# A minibinder against wombat glycoprotein hormone alpha-2

The target was glycoprotein hormone alpha-2 from Vombatus ursinus.

Target sequence: HDMALPKTLLFSLLLLVATDTLAQEARVPGCYLHPINVTVRSDRQGTCRGSHIAHACVGYCESSAFPSRHSVRAASGYQHNITSVSQCCTISRLRKVKVELLCPRSRREQLEIFTAQACQCDMCRLSRY

Starting binder: QEEKEFLLAFLQINNEFRKLNDDDEDKEVSYEFEYKDDDGNQRKLFVLITREYDDGTNEVSFYVDLTILQ

Predicted starting complex, target first:
Amino acid sequence: HDMALPKTLLFSLLLLVATDTLAQEARVPGCYLHPINVTVRSDRQGTCRGSHIAHACVGYCESSAFPSRHSVRAASGYQHNITSVSQCCTISRLRKVKVELLCPRSRREQLEIFTAQACQCDMCRLSRY
Amino acid sequence: QEEKEFLLAFLQINNEFRKLNDDDEDKEVSYEFEYKDDDGNQRKLFVLITREYDDGTNEVSFYVDLTILQ
């Protein structure tokens, strides 16, 4: 029929957009990829400079508190009646990206940085986080 | 080797973004990260992280300024 090709393209485009949106929304509530504006300088004077839009994982993850099991209470001498579990918003996948630095006399240098590609809630690391 | 040091710096940057995410105020934090480049020279990376909040749009923007020091 005369409209088959445009409708097929529209349906494919809508499907592509829908899958991206659903994956983003359904994956991890409150822990998302967020764009960050990265600027790189080769020294304090900025002899060479470059910029890139990277991503970081930001947000909140669920925490739970519940009564401690009897074995935990007994082992602690009944001093720990509440057990807490928490998760942190972490990076689940990284990607390397190249940032081009522009230097004097039209020279160009490259630097690789990492960017987040996916996020997840996971057990928090003990040090500082 | 330089790649590994930059990975550690990025993970620290991501952790500092977590600390900046909780309110509506503009915030700024900085730190230095030491590393060795591919030639074996000890270098420092200065990191400045800025969070900006726009009252009119309720949007948050993150900026990272990386400066390589000697």
């Amino acid at each position: 029929h005369d409209m088959a090709l445009p409708k097929t393209l529209l349906f494919s485009l809508l499907l592509l957009v829908a899958t991206d949106t659903l994956a983003q929304e359904a994956r991890v509530p409150g822990c998302y990829l967020h764009p960050i504006n990265v600027t790189v300088r080769s020294d304090r004077q900025g002899t060479c400079r470059g910029s890139h839009i990277a991503h970081a994982c930001v947000g909140y993850c669920e925490s739970s508190a519940f009564p401690s099991r009897h074995s935990v209470r007994a082992a602690s001498g009944y001093q720990h009646n509440i057990t807490s579990v928490s998760q942190c918003c972490t990076i689940s996948r990284l990607r390397k990206v190249k940032v081009e630095l522009l230097c004097p006399r039209s020279r160009r240098e490259q630097l690789e940085i990492f960017t987040a590609q996916a996020c997840q809630c996971d057990m928090c690391r003990l040090s500082r986080y | 080797q330089e790649e590994k040091e930059f990975l550690l710096a990025f993970l620290q940057i991501n952790n500092e973004f977590r600390k900046l995410n909780d309110d509506d105020e503009d915030k700024e934090v900085s730190y230095e990260f030491e590393y060795k480049d591919d030639d074996g020279n000890q270098r420092k990376l200065f990191v400045l992280i800025t969070r900006e909040y726009d009252d009119g749009t309720n949007e948050v923007s993150f900026y990272v300024d990386l400066t390589i020091l000697q």

All structures and binding outcomes described here were computed, not measured.

## The flanks of the interface

The first mutant changed Val60 to Leu in the binder's third strand, where the valine had made a backbone hydrogen bond to target His34. It was predicted to bind comparably to its parent (the best design at the time) and was set aside. The pose shifted and Leu60 lay against target Arg27, apparently trading one contact for another.

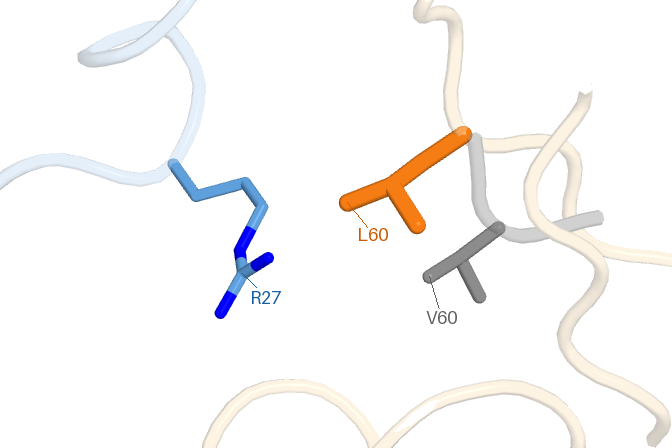
Val60 to Leu beside target Arg27, with the old side chain gray, the new one orange and target residues blue. Here and below, any dashes link polar atoms that lie close in one sampled model; a bond that most other predictions lack is treated as absent in the text.

Asp22 to Gln altered a residue of the binder's first helix that had only grazed target Tyr60. Taken on its own, the mutation appeared to favor binding in the model, and this mutant became the parent. Gln22 packed against Tyr60, probably because a longer, uncharged side chain lies more easily on an aromatic ring.

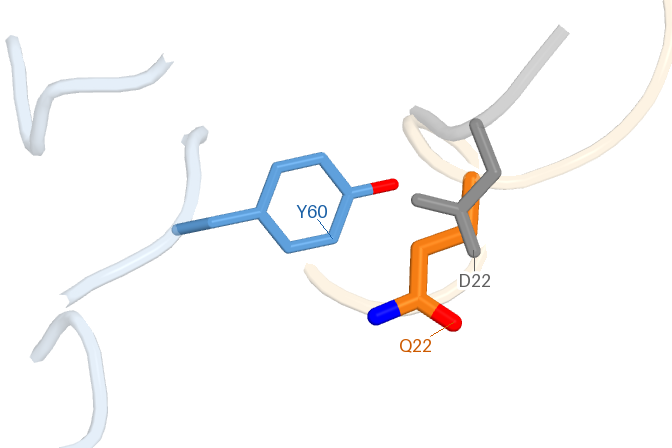
Asp22 to Gln beside target Tyr60.

## The helix and the surface around target Phe114

Glu3 to Pro replaced a helix residue that had touched target Phe114 and formed a salt bridge with target Lys96. Predicted affinity was conserved, and the parent stayed. Pro3 made no lasting contact, while binder Arg18 settled against target Cys88. The salt bridge seemed dispensable, as exposed ion pairs often are.

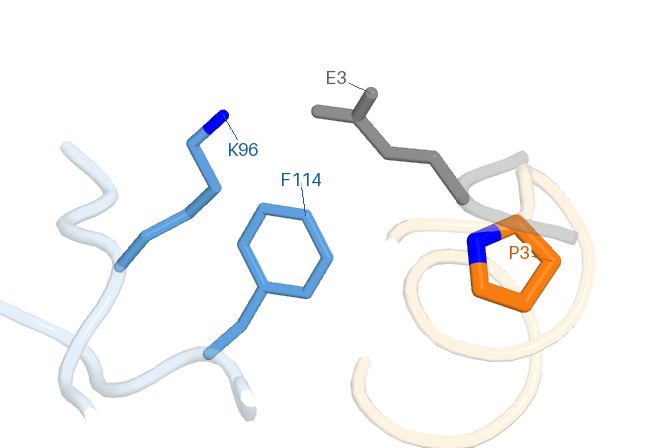
Glu3 to Pro, with target Lys96 and Phe114.

Leu7 to Gly removed a side chain that had rested on target Phe114. The prediction made this a heavy loser for binding. Gly7 scarcely reached target Leu94 and Phe114, and the pose moved. Glycine probably both vacated a hydrophobic contact and loosened the helix.

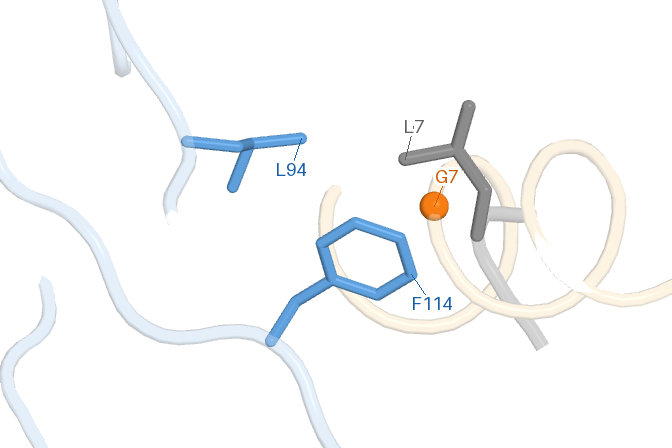
Leu7 to Gly, with target Leu94 and Phe114.

The next mutant combined Leu7 to Val, Phe10 to Ile and Asp65 to Glu. Leu7 had contacted target Phe114, Phe10 had covered target Ile91, Phe114, Thr115 and Ala116, and Asp65, in the strand, had brushed target Thr39. The mutant was predicted to be a far weaker binder than the parent. In a shifted pose, Val7 grazed target Leu16 and Ile10 met target Leu13, Leu14, Leu16 and Val17, while Glu65 formed a salt bridge with target Arg41. The smaller, β-branched helix residues may have fitted the original patch poorly, although no single mutation could be blamed.

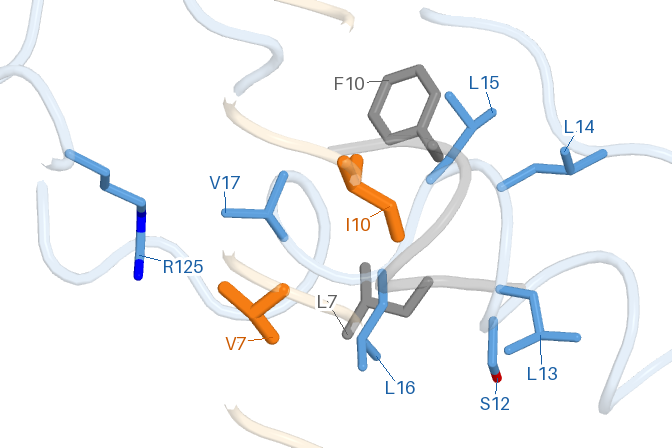
Leu7 to Val and Phe10 to Ile near target Leu13, Leu14, Leu16 and Val17, with the parent laid onto the new pose.

Asn15 to Arg in the helix, Asp55 to Pro in a loop and Tyr63 to Asn in the strand came together. Of the old residues, only Tyr63 had a steady contact, with target Asn37. As a set, they appeared to disfavor binding in the model. The binder adopted a different pose, with Arg15 skimming target Tyr129, Asn63 barely reaching Asn37 and Pro55 making no steady contact. These contacts did not identify a cause.

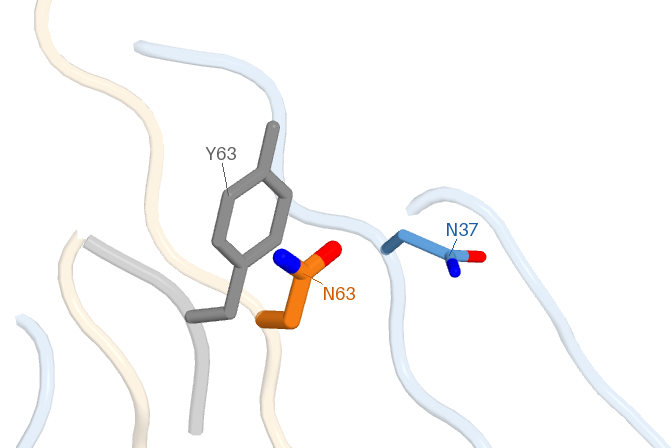
Tyr63 to Asn beside target Asn37, with the parent laid onto the new pose.

Phe6 to Glu changed a helix residue in light contact with target Glu112 and Phe114. Predicted affinity was compromised. Glu6 found no steady partner, the pose shifted, and binder Glu3 and Phe10 lost their packing on target Lys96 and Ala116, respectively. The ring may have helped seat the helix more than its light contacts suggested.

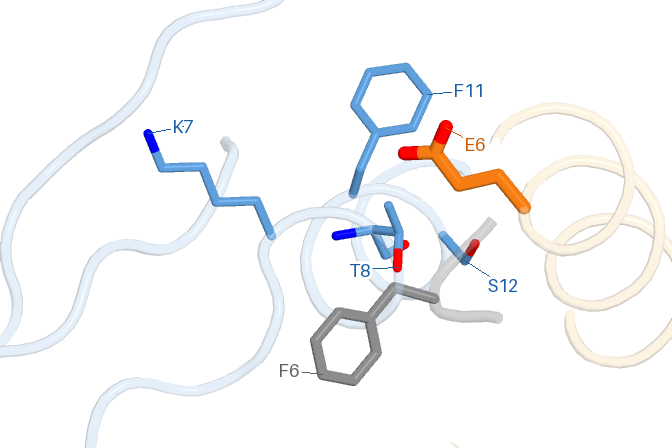
Phe6 to Glu near target Lys7, Thr8, Phe11 and Ser12, with the parent laid onto the new pose.

Phe6 to Glu was then joined by Asn15 to Arg, at a position without steady contact, and Thr67 to Ile, where the strand had touched target Arg41 and Asp43. This combination counted as a predicted loser for binding. Glu6 now formed a salt bridge with target Lys96 and touched Phe114, Arg15 grazed target Tyr129, and Ile67 added target Arg44 to its contacts. Yet the pose shifted and the same Glu3 and Phe10 contacts vanished, suggesting that the new ion pair could not replace the ring.

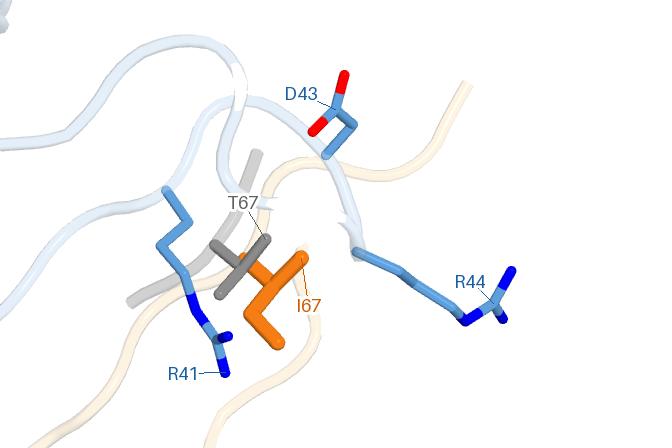
Thr67 to Ile beside target Arg41, Asp43 and Arg44, with the parent laid onto the new pose.

## The paired strands and their surroundings

Phe62 to His, Val64 to Gln and Ile68 to Leu all fell in the binder strand whose backbone paired with target Asn37, Thr39 and Arg41. The old side chains had packed on target His34 and Ile36, on Val38, and on Ser42, respectively. The mutant was predicted to be a much weaker binder than the parent. No reliable pose emerged. Polar groups on this largely hydrophobic face were a plausible cause, but the mutations were not separated.

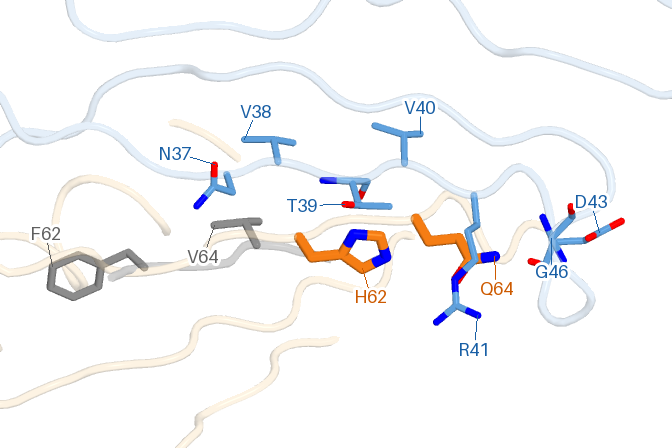
Phe62 to His and Val64 to Gln along target Asn37 to Arg41, with the mutant laid onto the parent's pose.

Another mutant carried Arg18 to Gln, Tyr63 to Asn and Asp65 to Glu. Arg18, in the helix, had lightly touched target Cys57, Cys88 and Cys89, Tyr63 had lain on target Asn37, and Asp65 had brushed target Thr39. Together the mutations appeared to favor binding in the model, and all were carried forward. Gln18 hydrogen-bonded to the backbone of Cys57 and Cys89, Asn63 hydrogen-bonded to Asn37, and Glu65 formed a salt bridge with target Arg41. These bonds presumably outweighed the packing lost by binder Phe10 on target Ala116 and binder Phe62 on target Ile36. Credit belonged to the set, especially as Asn63 and Glu65 had each appeared in a poorer mutant.

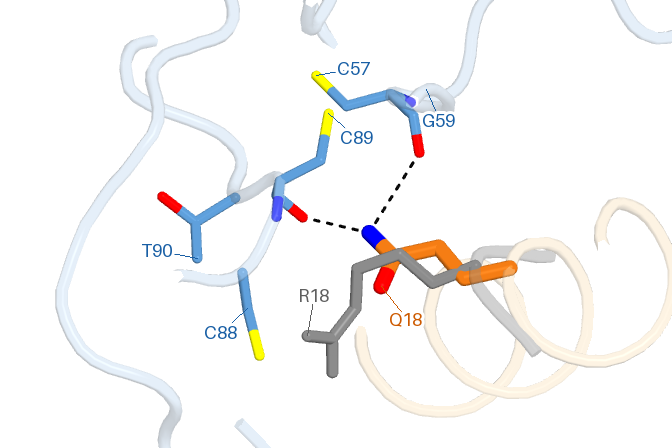
Arg18 to Gln, with target Cys57, Cys88 and Cys89.

Ile68 to Phe enlarged a residue that had packed on target Ser42 and shared a backbone hydrogen bond with target Arg41. Predicted affinity improved, giving a new parent. Phe68 kept both contacts and also reached target Val40 and Leu111, so the ring probably covered hydrophobic surface that isoleucine had missed. Elsewhere, binder Asn14 gained packing on target Cys57, and binder Asn21 left target Val58.

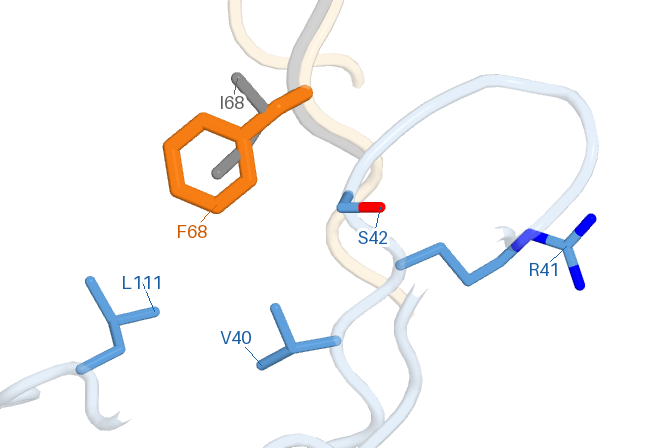
Ile68 to Phe, with target Val40, Arg41, Ser42 and Leu111.

## The start of the helix and the end of the strand

Phe6 to Glu was made in this parent, where the ring had grazed target Leu111, Glu112 and Phe114. By prediction, it was a severe loser for binding. Glu6 had no steady contact, the pose shifted, and binder Asn14 and Gln22 lost their packing on target Cys57 and Tyr60, respectively. Effects so far along the helix again suggested a positioning role for Phe6.

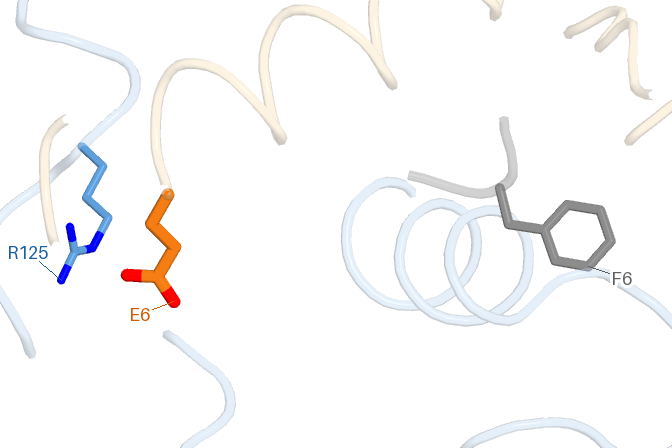
Phe6 to Glu near target Arg125, with the parent laid onto the new pose.

Leu69 to Trp altered the binder's penultimate residue, which had rested on target Arg44. The mutant was predicted to be a weaker binder than the parent. Trp69 still lay on Arg44, and binder Leu66 gained contact with target Val40, so the contacts did not explain the decline.

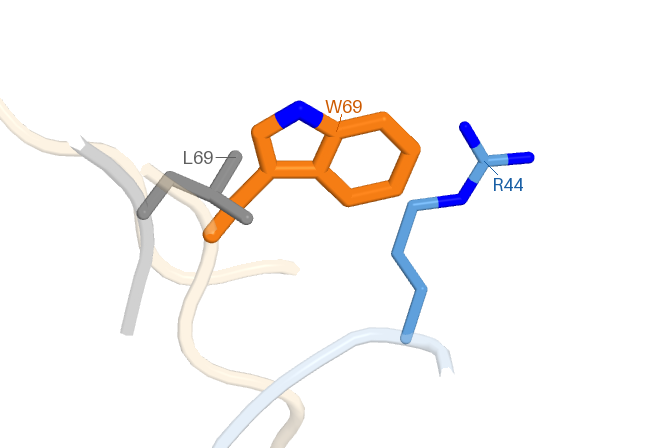
Leu69 to Trp beside target Arg44.

Leu8 to Ile, Phe62 to Pro and Phe68 to Trp were combined. Leu8, in the helix, had skimmed target Tyr129, Phe62 had packed on target His34, Ile36 and Val58, and Phe68 on target Val40, Ser42 and Leu111. Together they appeared to disfavor binding strongly in the model. The pose shifted, Ile8 lost Tyr129, Pro62 lost Val58 and Trp68 lost Ser42. Proline, which lacks a backbone NH, may have strained the strand, although its bond to target Asn37 survived and the other mutations may have contributed.

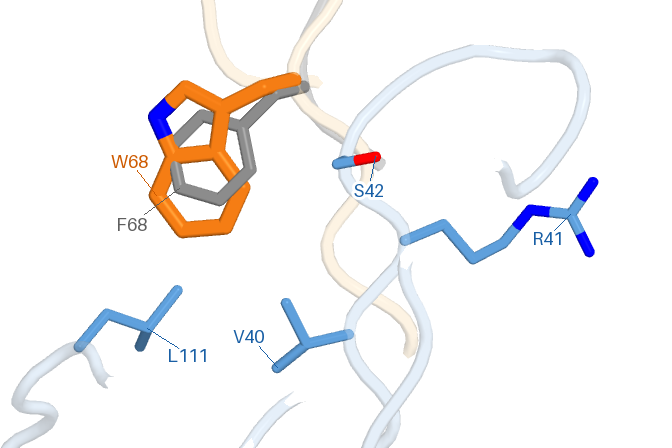
Phe68 to Trp, with target Val40, Arg41, Ser42 and Leu111.

## The middle of the helix and the facing strand

Phe17 to Ile reduced a helix residue that had packed on target Ile36 and Ala56. Predicted affinity improved, and the mutation was retained. Ile17 touched only Ile36, while binder Val60 regained its backbone hydrogen bond to target His34. The smaller side chain may have let the neighboring strand settle closer.

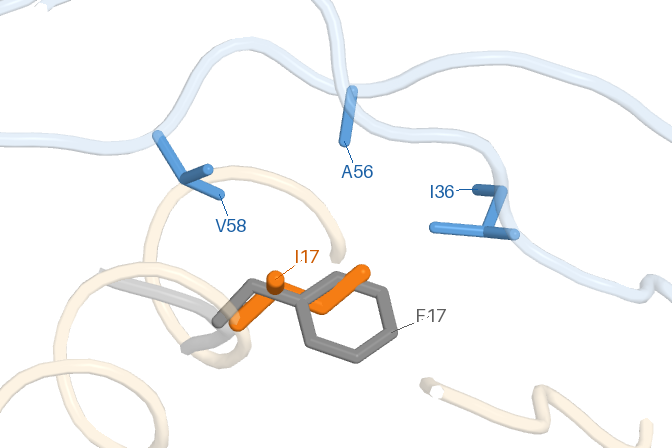
Phe17 to Ile, with target Ile36, Ala56 and Val58.

Phe10 to Tyr added a hydroxyl to the ring that covered target Ile91, Leu94, Phe114, Thr115 and Ala116. The prediction rated it neutral for binding, and the parent stayed. Tyr10 kept that packing and hydrogen-bonded to the backbone of target His55 and Ala116. The new bonds perhaps only repaid the cost of stripping water from the hydroxyl.

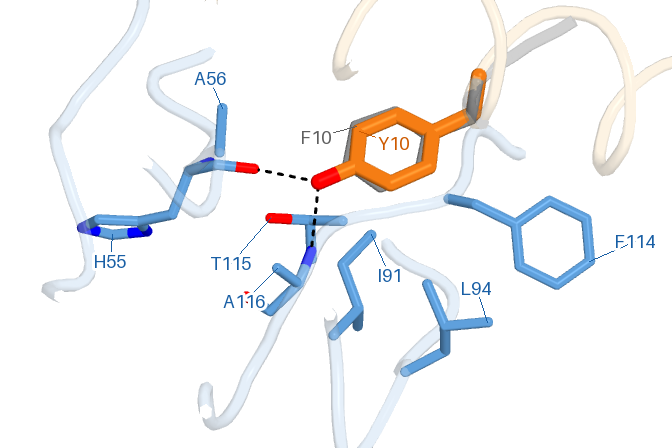
Phe10 to Tyr, with target His55, Ile91, Leu94, Phe114, Thr115 and Ala116.

Leu8 to Ile, Ile17 to Phe and Val64 to Glu replaced residues that had packed on target Tyr129, Ile36 and Val38, respectively. The mutant was predicted to be a far weaker binder than the parent. It had no dependable pose. Since earlier parents had accommodated Phe17, the charge facing Val38 was a likelier cause, though its effect was not isolated.

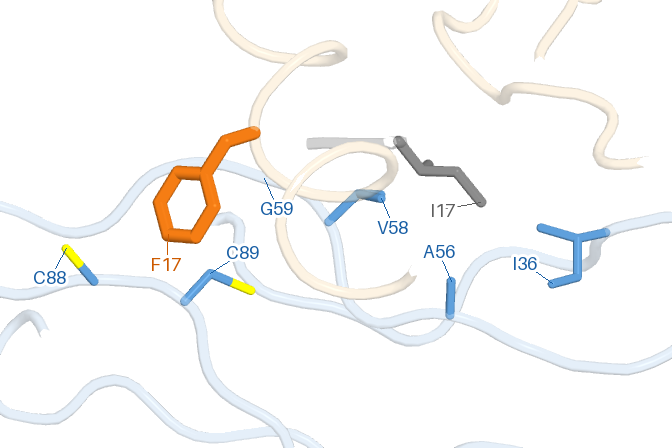
Ile17 to Phe near target Ile36, Ala56 and Val58, with the mutant laid onto the parent's pose.

## The whole interface

The best design carried Phe17 to Ile, Arg18 to Gln, Asp22 to Gln, Tyr63 to Asn, Asp65 to Glu and Ile68 to Phe. It was predicted, with a confidently modelled interface, to bind far better than the starting binder.

Final binder: QEEKEFLLAFLQINNEIQKLNQDDEDKEVSYEFEYKDDDGNQRKLFVLITREYDDGTNEVSFNVELTFLQ

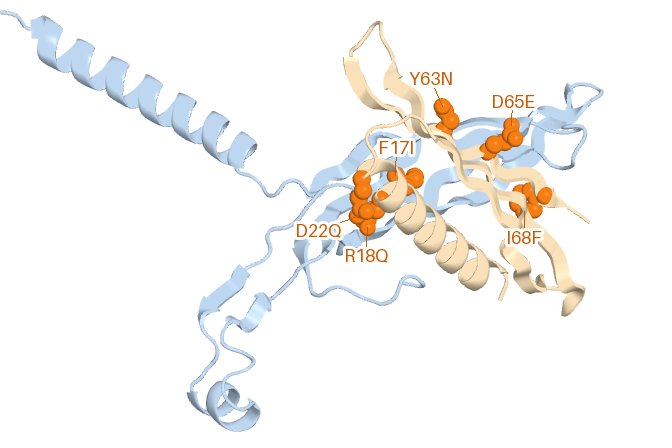
The final complex, with the target pale blue, the binder pale orange and side chains that differ from the start as orange spheres.

The predictions favored a helix and a strand working together. On the helix, they favored Phe6, Leu7 and an aromatic residue at position 10 against the target patch of Ile91, Leu94 and Phe114, with Ile preferred to Phe at position 17, facing target Ile36. Gln22 also helped, although its contact with target Tyr60 was not evident in the final model.

On the strand, they favored backbone pairing with target Asn37, Thr39 and Arg41, supported by hydrophobic Phe62, Val64 and Leu66, and by Phe68 reaching target Val40 and Leu111. Gln18, Asn63 and Glu65 were favored as a polar set, with bonds from Gln18 to the target backbone and from Glu65 to target Arg41 persisting in the final design.

The predictions argued against Glu at binder position 6, Gly at 7 and Trp at 69. Less directly, because these came only in combinations, they discouraged β-branched residues at 7 and 10, His or Pro at 62, and polar or charged side chains at 64.